Mutating a minibinder against a Lachnospiraceae DUF3837 protein

The target was a DUF3837 domain-containing protein from Lachnospiraceae.

Target sequence: MVMVYELYLDAVKTKVTRFERASRLINGKELACAVGMAYGQAGLPEPKPELGMEVEEFQQRSLETLKERALPEGKLLDAIREYSRRDEQMDEDMLAVLKLGYESGRQ

Starting binder sequence: SGEFFLNIVLNQIGSEEMREQLLEVAEEVKKGNAVEAIKKIDKEVLSSLSESELENVAIFLVYVIANEMDSEEEKEEVVDVVFDKLEEVVEEKQ

Computed backbone of the complex, before any changes:
Amino acid sequence: MVMVYELYLDAVKTKVTRFERASRLINGKELACAVGMAYGQAGLPEPKPELGMEVEEFQQRSLETLKERALPEGKLLDAIREYSRRDEQMDEDMLAVLKLGYESGRQ
Amino acid sequence: SGEFFLNIVLNQIGSEEMREQLLEVAEEVKKGNAVEAIKKIDKEVLSSLSESELENVAIFLVYVIANEMDSEEEKEEVVDVVFDKLEEVVEEKQ
Repeated sequence: MVMVYELYLDAVKTKVTRFERASRLINGKELACAVGMAYGQAGLPEPKPELGMEVEEFQQRSLETLKERALPEGKLLDAIREYSRRDEQMDEDMLAVLKLGYESGRQ
Repeated sequence: SGEFFLNIVLNQIGSEEMREQLLEVAEEVKKGNAVEAIKKIDKEVLSSLSESELENVAIFLVYVIANEMDSEEEKEEVVDVVFDKLEEVVEEKQ
């Protein structure tokens, strides 16, 4: 439980609530999951964003690619469009979730 | 939307019993019974989980709280209950 315990300690040290910190990390993973699944369903190659890319930039590039490939409208595309969190950069955890979403979408 | 992410998270937890309890908690959070439901999660089942699985339990619960509850103060209180419970499990494993 090192990562969960670290989230607790980090919240105590920084004045930001545990909920707010955990929510921010989860939100970026939610976007990564949705994009991965959308690419998988569209039959596209797995996305490979660079570590440190702004999550908003990843979102915008992904929407442009998905629009060009005519992914069917639905809840998945809506989730990608509606993601509104800022101040996040792509990290290793988000890339892992992206891959899991991609594999799920390919099934 | 959030169903895709929650399914990915649940699939990272090998324990069927834990997955069933988490889905029941999600229903109870929707009904306004979050604190009671979280306290009822079986500590022995939690203790059987790997570190990675416990992280996914935490992610699942926080995500459900974030999406089903309206009050920031209530969300903070309920998340504190989640992490207090998980901390107890971690301490007992040491």

All structures and changes in binding described here were predicted computationally, and none was measured in the lab.

The first candidate, with arginine in place of Glu72 and glycine in place of Glu76, was predicted to bind the target about as strongly as the starting binder. Both positions lay in the binder's sixth helix. Glu72 had only grazed target Phe19, whereas Arg72 formed a salt bridge with target Glu20. Gly76 gave up the packing against target Thr17, and binder Phe83 lost contact with target Arg18. The gain and losses may have cancelled, and the starting binder remained the parent sequence.

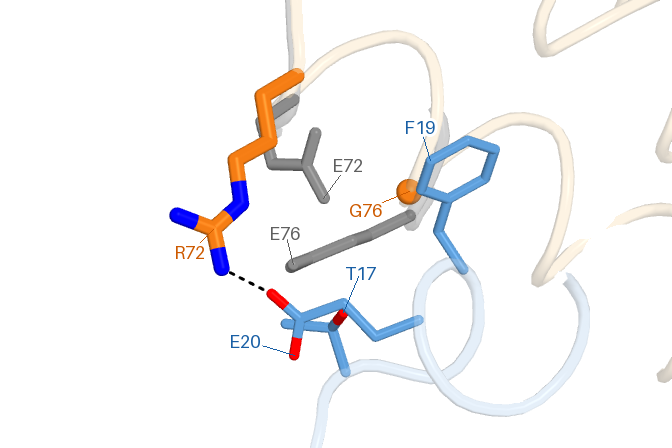
Arginine in place of Glu72 and glycine in place of Glu76, with old side chains in gray, new ones in orange, and target Thr17, Phe19 and Glu20 in blue. Each close-up shows one of several predicted models, with close polar atoms joined by dashes; the discussion ignores those that don't recur across predictions.

Incorporating tryptophan in place of Phe4, valine in place of Gln12 and phenylalanine in place of Glu51 reduced the predicted affinity. In the binder's first helix, Phe4 had rested against target Met37 and Gln12 against target Leu100, while Glu51 in the fifth helix had met target Met1 and Val2. The candidate could not be placed reliably on the target, and the loss could not be assigned to any one mutation.

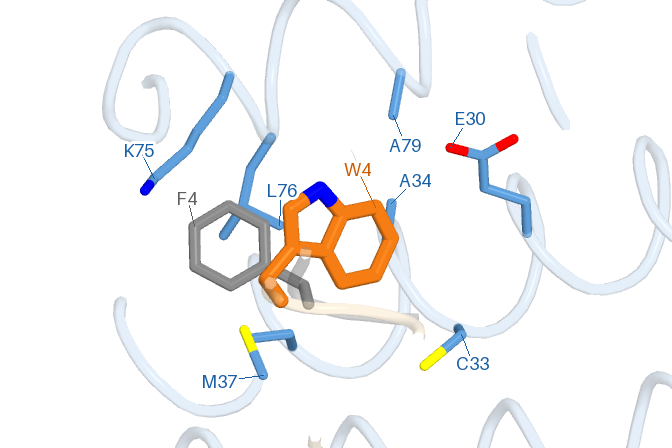
Tryptophan in place of Phe4, with target residues including Cys33, Ala34, Met37 and Leu76.

Applied together, serine in place of Ile8, lysine in place of Ala58 and glutamate in place of Asp80 were predicted to be highly detrimental to binding. Binder Ile8 had packed against target Leu100, Ala58 had brushed target Val4, and Asp80 had formed a salt bridge with target Arg18. No dependable complex emerged. Lost hydrophobic contact, a crowded lysine and a displaced carboxylate were all possible causes.

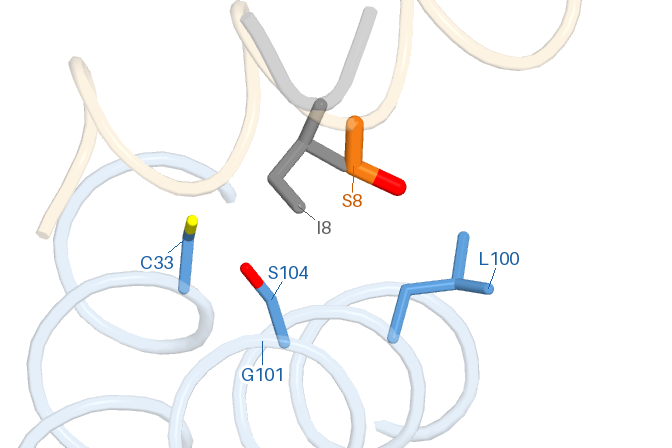
Serine in place of Ile8, overlaid on the parent's pose beside target Cys33, Leu100, Gly101 and Ser104.

Next, valine in place of Ile59 was examined, and modelled binding was greatly diminished by it. This fifth-helix residue had made only light contact with target Ile26 and Lys29, yet shortening it by one carbon left the binding mode uncertain. Such faint contacts did not explain the size of the loss.

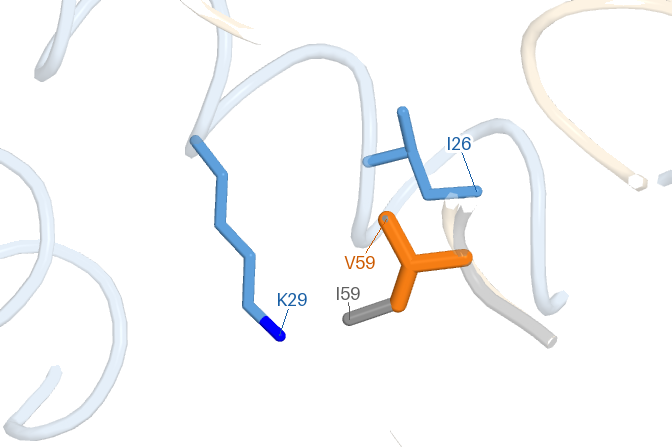
Valine in place of Ile59, overlaid on the parent's pose beside target Ile26 and Lys29.

The predicted interaction with the target was essentially unaffected by tyrosine in place of Glu51. The glutamate had lain against target Met1 and Val2 and hydrogen bonded to the Val2 backbone. Tyrosine held no lasting contact, and binder Val90 also came away from target Met1. These contacts at the target's amino terminus therefore seemed dispensable. The parent sequence stayed as it was.

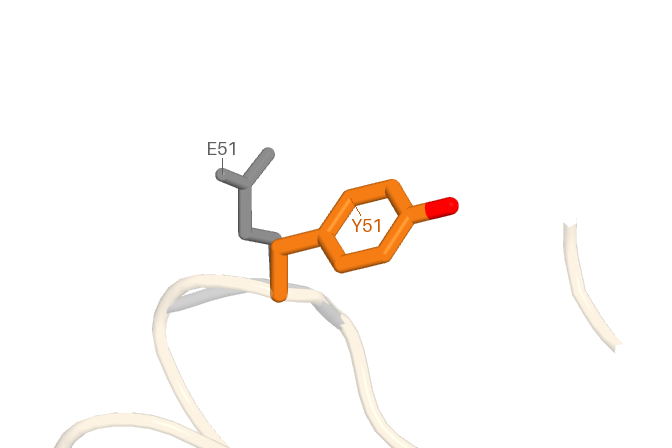
Tyrosine in place of Glu51, with the parent overlaid on the new pose and no target residue close enough to draw.

When edited with tryptophan in place of Glu51, arginine in place of Ile65 and alanine in place of Glu87, the binder was expected to bind far less strongly. Binder Glu87 had packed against target Tyr8, while Ile65 had no persistent target contact. The candidate gave no trustworthy pose. Since position 51 had tolerated tyrosine, suspicion fell more on the other mutations, though the larger tryptophan could not be cleared.

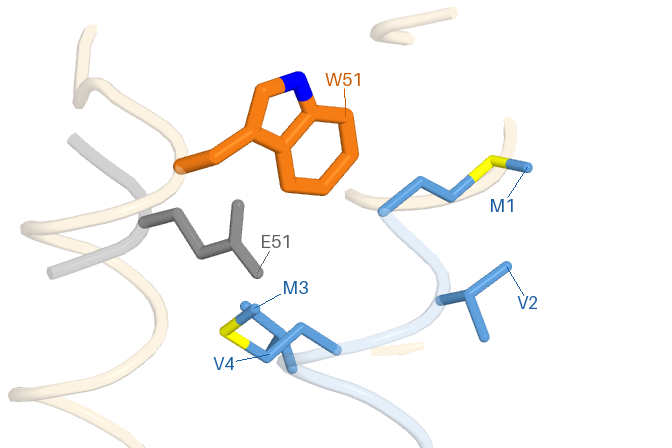
Tryptophan in place of Glu51, with target Met1, Val2, Met3 and Val4.

Incorporating lysine in place of Ser52 did not appreciably alter the computed affinity. The serine, in the fifth helix, had not engaged the target steadily, and the lysine reached target Asp93 to form a salt bridge. Exposed charge pairs often barely repay the cost of shedding water, which may have applied here. The mutation was not kept.

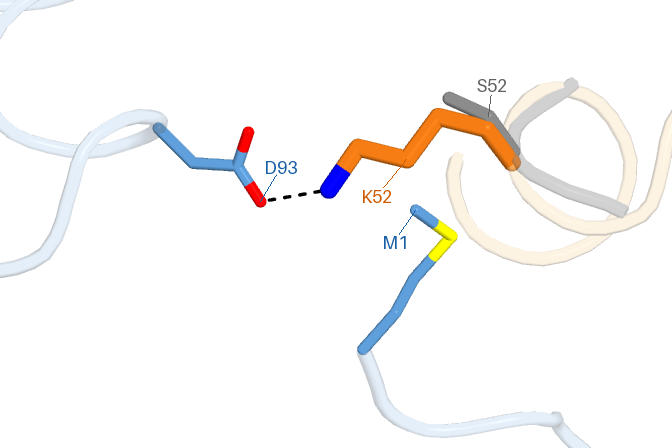
Lysine in place of Ser52 near target Met1 and Asp93, with the parent overlaid on the new pose.

Applied to the parent sequence, phenylalanine in place of Ile59 was predicted to be strongly detrimental to binding. Isoleucine had sat lightly against target Ile26 and Lys29, and with the aromatic ring there was no reliable placement. Both a smaller and a larger hydrophobic residue had now fared badly, suggesting that the exact shape of isoleucine mattered.

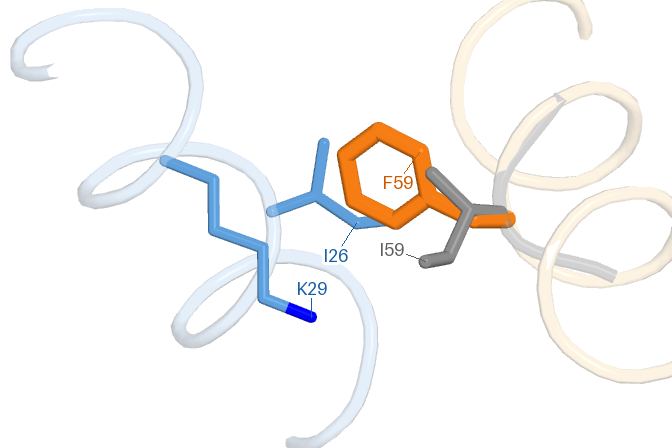
Phenylalanine in place of Ile59, overlaid on the parent's pose beside target Ile26 and Lys29.

Serine in place of Ala37 was then examined, and predicted binding was about the same. Neither residue made steady contact with the target from this site in the binder's third helix, so the added hydroxyl presumably had nothing to offer the interface. Alanine was retained.

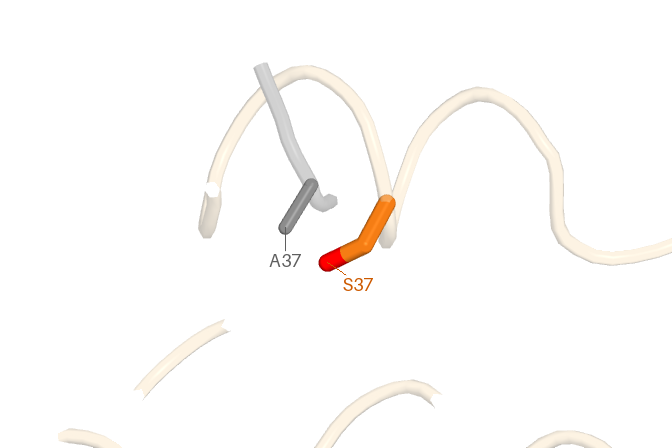
Serine in place of Ala37, with no target residue near enough to be shown.

The modelled interaction suffered with isoleucine in place of Phe4. The phenylalanine ring had packed against target Met37, and without it the binder's position became uncertain. Together with the earlier candidate containing tryptophan here, this hinted that the site suited a flat ring of moderate size, and that hydrophobicity alone was not enough.

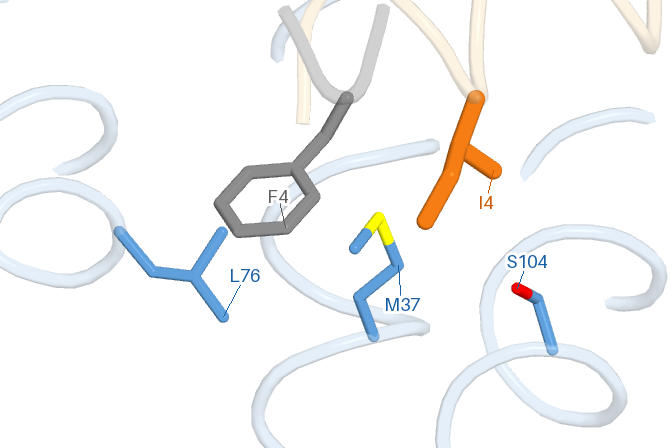
Isoleucine in place of Phe4, with target Met37, Leu76 and Ser104.

With lysine in place of Glu16, aspartate in place of Glu51 and lysine in place of Ala66, the binder was predicted to bind far more strongly. Position 16, in the second helix, had no stable target contact before or after. Asp51 stayed against target Met1 and hydrogen bonded to its backbone, releasing target Val2. In the fifth helix, Lys66 preserved alanine's packing against target Phe19 and added a hydrogen bond to target Asn27, while binder Glu76 also settled against Phe19. Lysine can lay its carbon chain along a ring while its amine reaches a polar partner, which made it a plausible contributor, although no candidate isolated it. All three mutations entered the parent sequence.

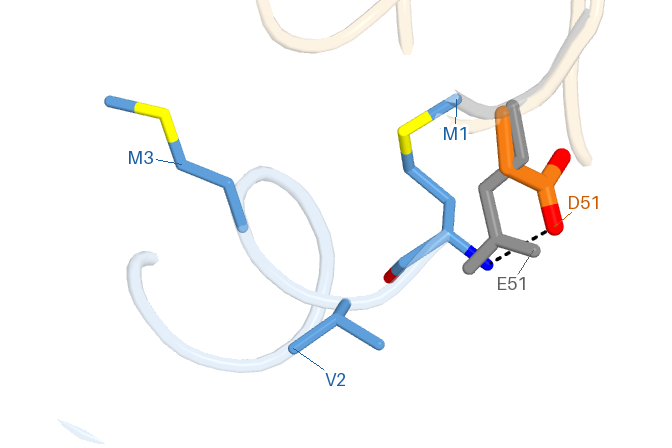
Aspartate in place of Glu51, with target Met1, Val2 and Met3.

Incorporating lysine in place of Leu54 sharply reduced predicted affinity relative to the new parent sequence. Neither side chain touched the target consistently, so the contacts offered no explanation. The leucine may have supported the binder's own packing around the fifth helix.

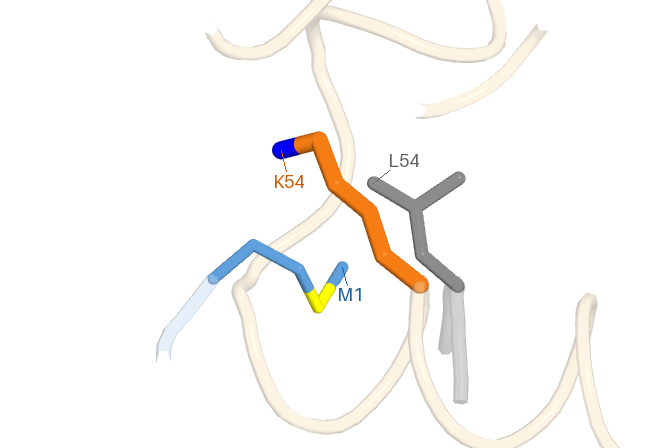
Lysine in place of Leu54, with target Met1.

Applied alone, serine in place of Val79 was predicted to be beneficial for binding. From the sixth helix, valine had leaned on target Arg18 and Phe19, and serine kept only Phe19. Binder Val62 gained contact with target Phe19 while leaving Ala22, and binder Lys66 gained target Ser23. Meanwhile, binder Phe5 lost target Ile26, and a backbone hydrogen bond between binder Asp80 and target Arg18 disappeared. The smaller side chain may have let its neighbors close more comfortably around Phe19. Ser79 was carried forward.

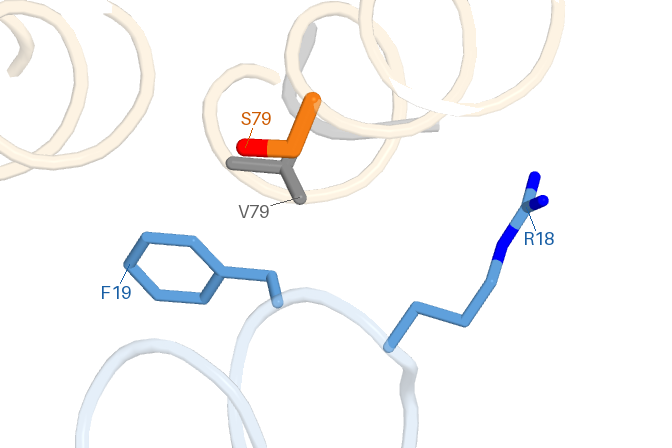
Serine in place of Val79, with target Arg18 and Phe19.

Proline in place of Val90 was examined next, and computed binding was severely diminished. Valine had touched target Met1 from near the end of the sixth helix. Proline lost that contact, the pose shifted, and binder Ile59 and Lys66 parted from target Lys29 and Ser23, respectively. Proline cannot donate a backbone hydrogen bond, so a distorted helix was a possible cause.

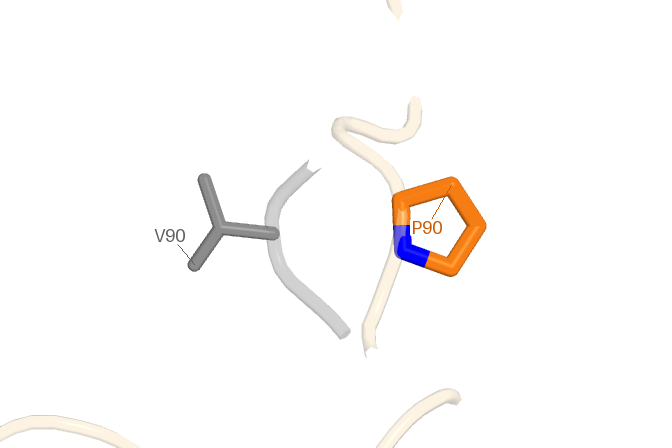
Proline in place of Val90, with the parent overlaid on the new pose and no target residue within drawing range.

The predicted interaction suffered heavily with leucine in place of Phe5, aspartate in place of Glu55 and serine in place of Ile59. Binder Phe5 had covered target Lys29, Glu30 and Cys33, and Glu55 had touched target Met3 while lying near the like charge of target Asp93. Binder Ile59 by now nestled among target Met3, Leu25, Ile26 and Lys29. No convincing complex was obtained. Putting a small polar residue in that largely hydrophobic patch fitted the earlier losses at position 59, though the other mutations may have contributed.

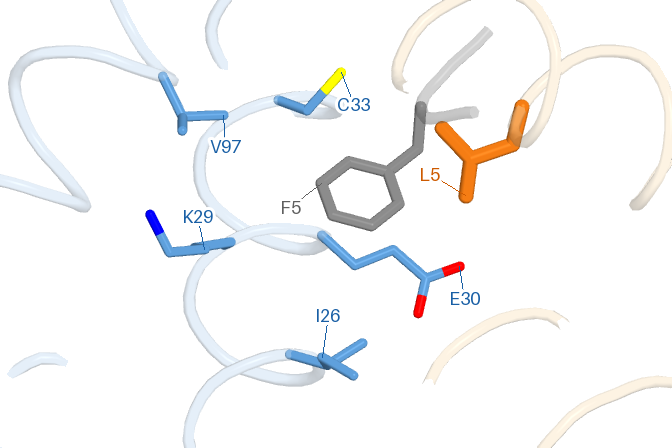
Leucine in place of Phe5, overlaid on the parent's pose beside target Ile26, Lys29, Glu30, Cys33 and Val97.

Edited with tryptophan in place of Phe83, the binder was expected to bind less strongly. This sixth-helix phenylalanine had contacted target Leu7 and Arg18, whereas tryptophan met target Tyr8, Arg18 and Ala22. Binder Ile8 gained target Cys33, but binder Asp84 lost its salt bridge with target Arg18. The bulkier ring may have disturbed the fit around that arginine.

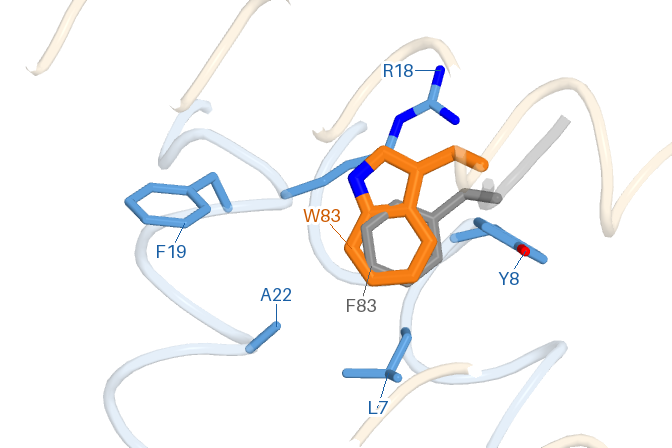
Tryptophan in place of Phe83, with target Leu7, Tyr8, Arg18, Phe19 and Ala22.

Incorporating glutamate in place of Asp84 left predicted affinity about the same. The longer side chain only skimmed target Arg18, where aspartate had formed a salt bridge. That bridge thus appeared expendable, and its loss alone probably did not account for the result with Trp83. The parent sequence kept Asp84.

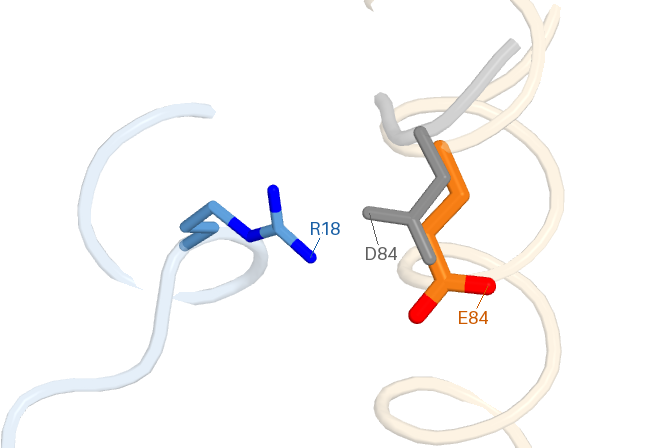
Glutamate in place of Asp84, with target Arg18.

Applied as a set, lysine in place of Asp51, phenylalanine in place of Val62 and lysine in place of Glu72 were predicted to be very detrimental to binding. Binder Asp51 had touched target Met1, Val62 had fitted against target Phe19 and Ile26, and Glu72 had grazed Phe19. The new pose was too uncertain to interpret. Crowding at position 62 seemed a reasonable guess, since the other sites had tolerated changes, but it was not tested alone.

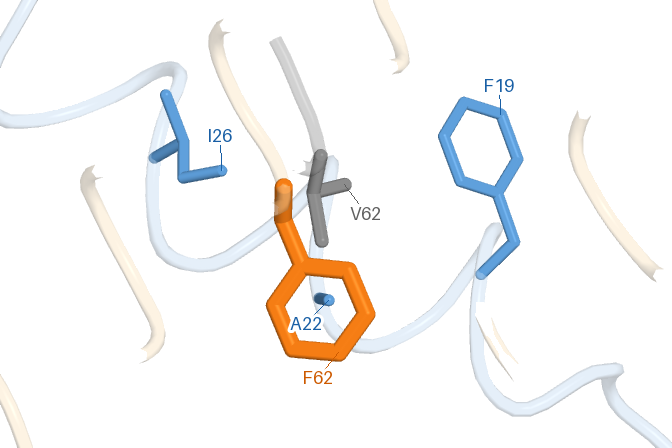
Phenylalanine in place of Val62, with target Phe19, Ala22 and Ile26.

Methionine in place of Ala58 and aspartate in place of Glu76 were examined together, and modelled binding was enhanced. Ala58 had lacked a steady contact in the parent sequence, and methionine just reached target Ala22. Glu76 had packed against target Thr17 and Phe19, whereas aspartate kept Thr17 and added a hydrogen bond to it. Binder Phe83 also gained target Phe19 and Ala22. The shorter acid, the fuller hydrophobic packing or both could have helped, and both mutations were kept.

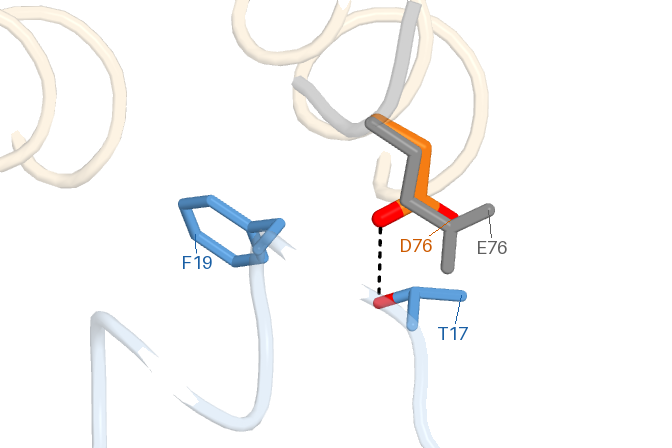
Aspartate in place of Glu76, with target Thr17 and Phe19.

This candidate was the best overall, with a confidently modelled interface and far better predicted binding than the starting binder. It carried Lys16, Asp51, Met58, Lys66, Asp76 and Ser79.

Final binder sequence: SGEFFLNIVLNQIGSKEMREQLLEVAEEVKKGNAVEAIKKIDKEVLSSLSDSELENVMIFLVYVIKNEMDSEEEKDEVSDVVFDKLEEVVEEKQ

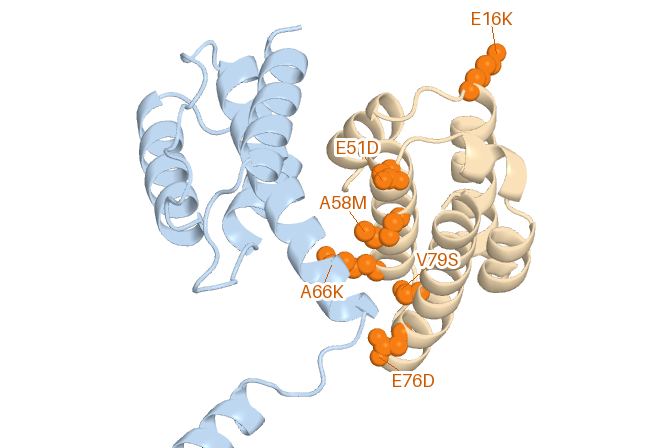
The whole final complex, with the target in pale blue, the binder in pale orange and side chains that differ from the start as orange spheres.

Overall, the predictions favored closely fitted hydrophobic side chains along the target surface from Phe19 to Met37. In the binder's first helix, Phe4 and Phe5 covered the region around target Cys33, while Ile8 and Gln12 met target Leu100. In the fifth, Ile59, Val62 and Tyr63 surrounded target Ile26, with the tyrosine hydrogen bonding to target Glu30. In the sixth, Phe83 lay against target Arg18, Phe19 and Ala22. Single mutations supported phenylalanine at positions 4 and 83 and, most strongly, isoleucine at 59.

Around target Phe19, the predictions favored a small serine at binder position 79. They also favored candidates with a long Lys66 reaching target Asn27 and a short Asp76 reaching target Thr17, although these arrived alongside other mutations. Binder Asp80, Asp84 and Glu87 offered negative charge to target Arg18, but adding or removing an individual salt bridge did not reliably change predicted binding. The changes to avoid were reshaping the fitted hydrophobic residues, putting lysine in place of Leu54 and introducing proline at position 90 of the sixth helix.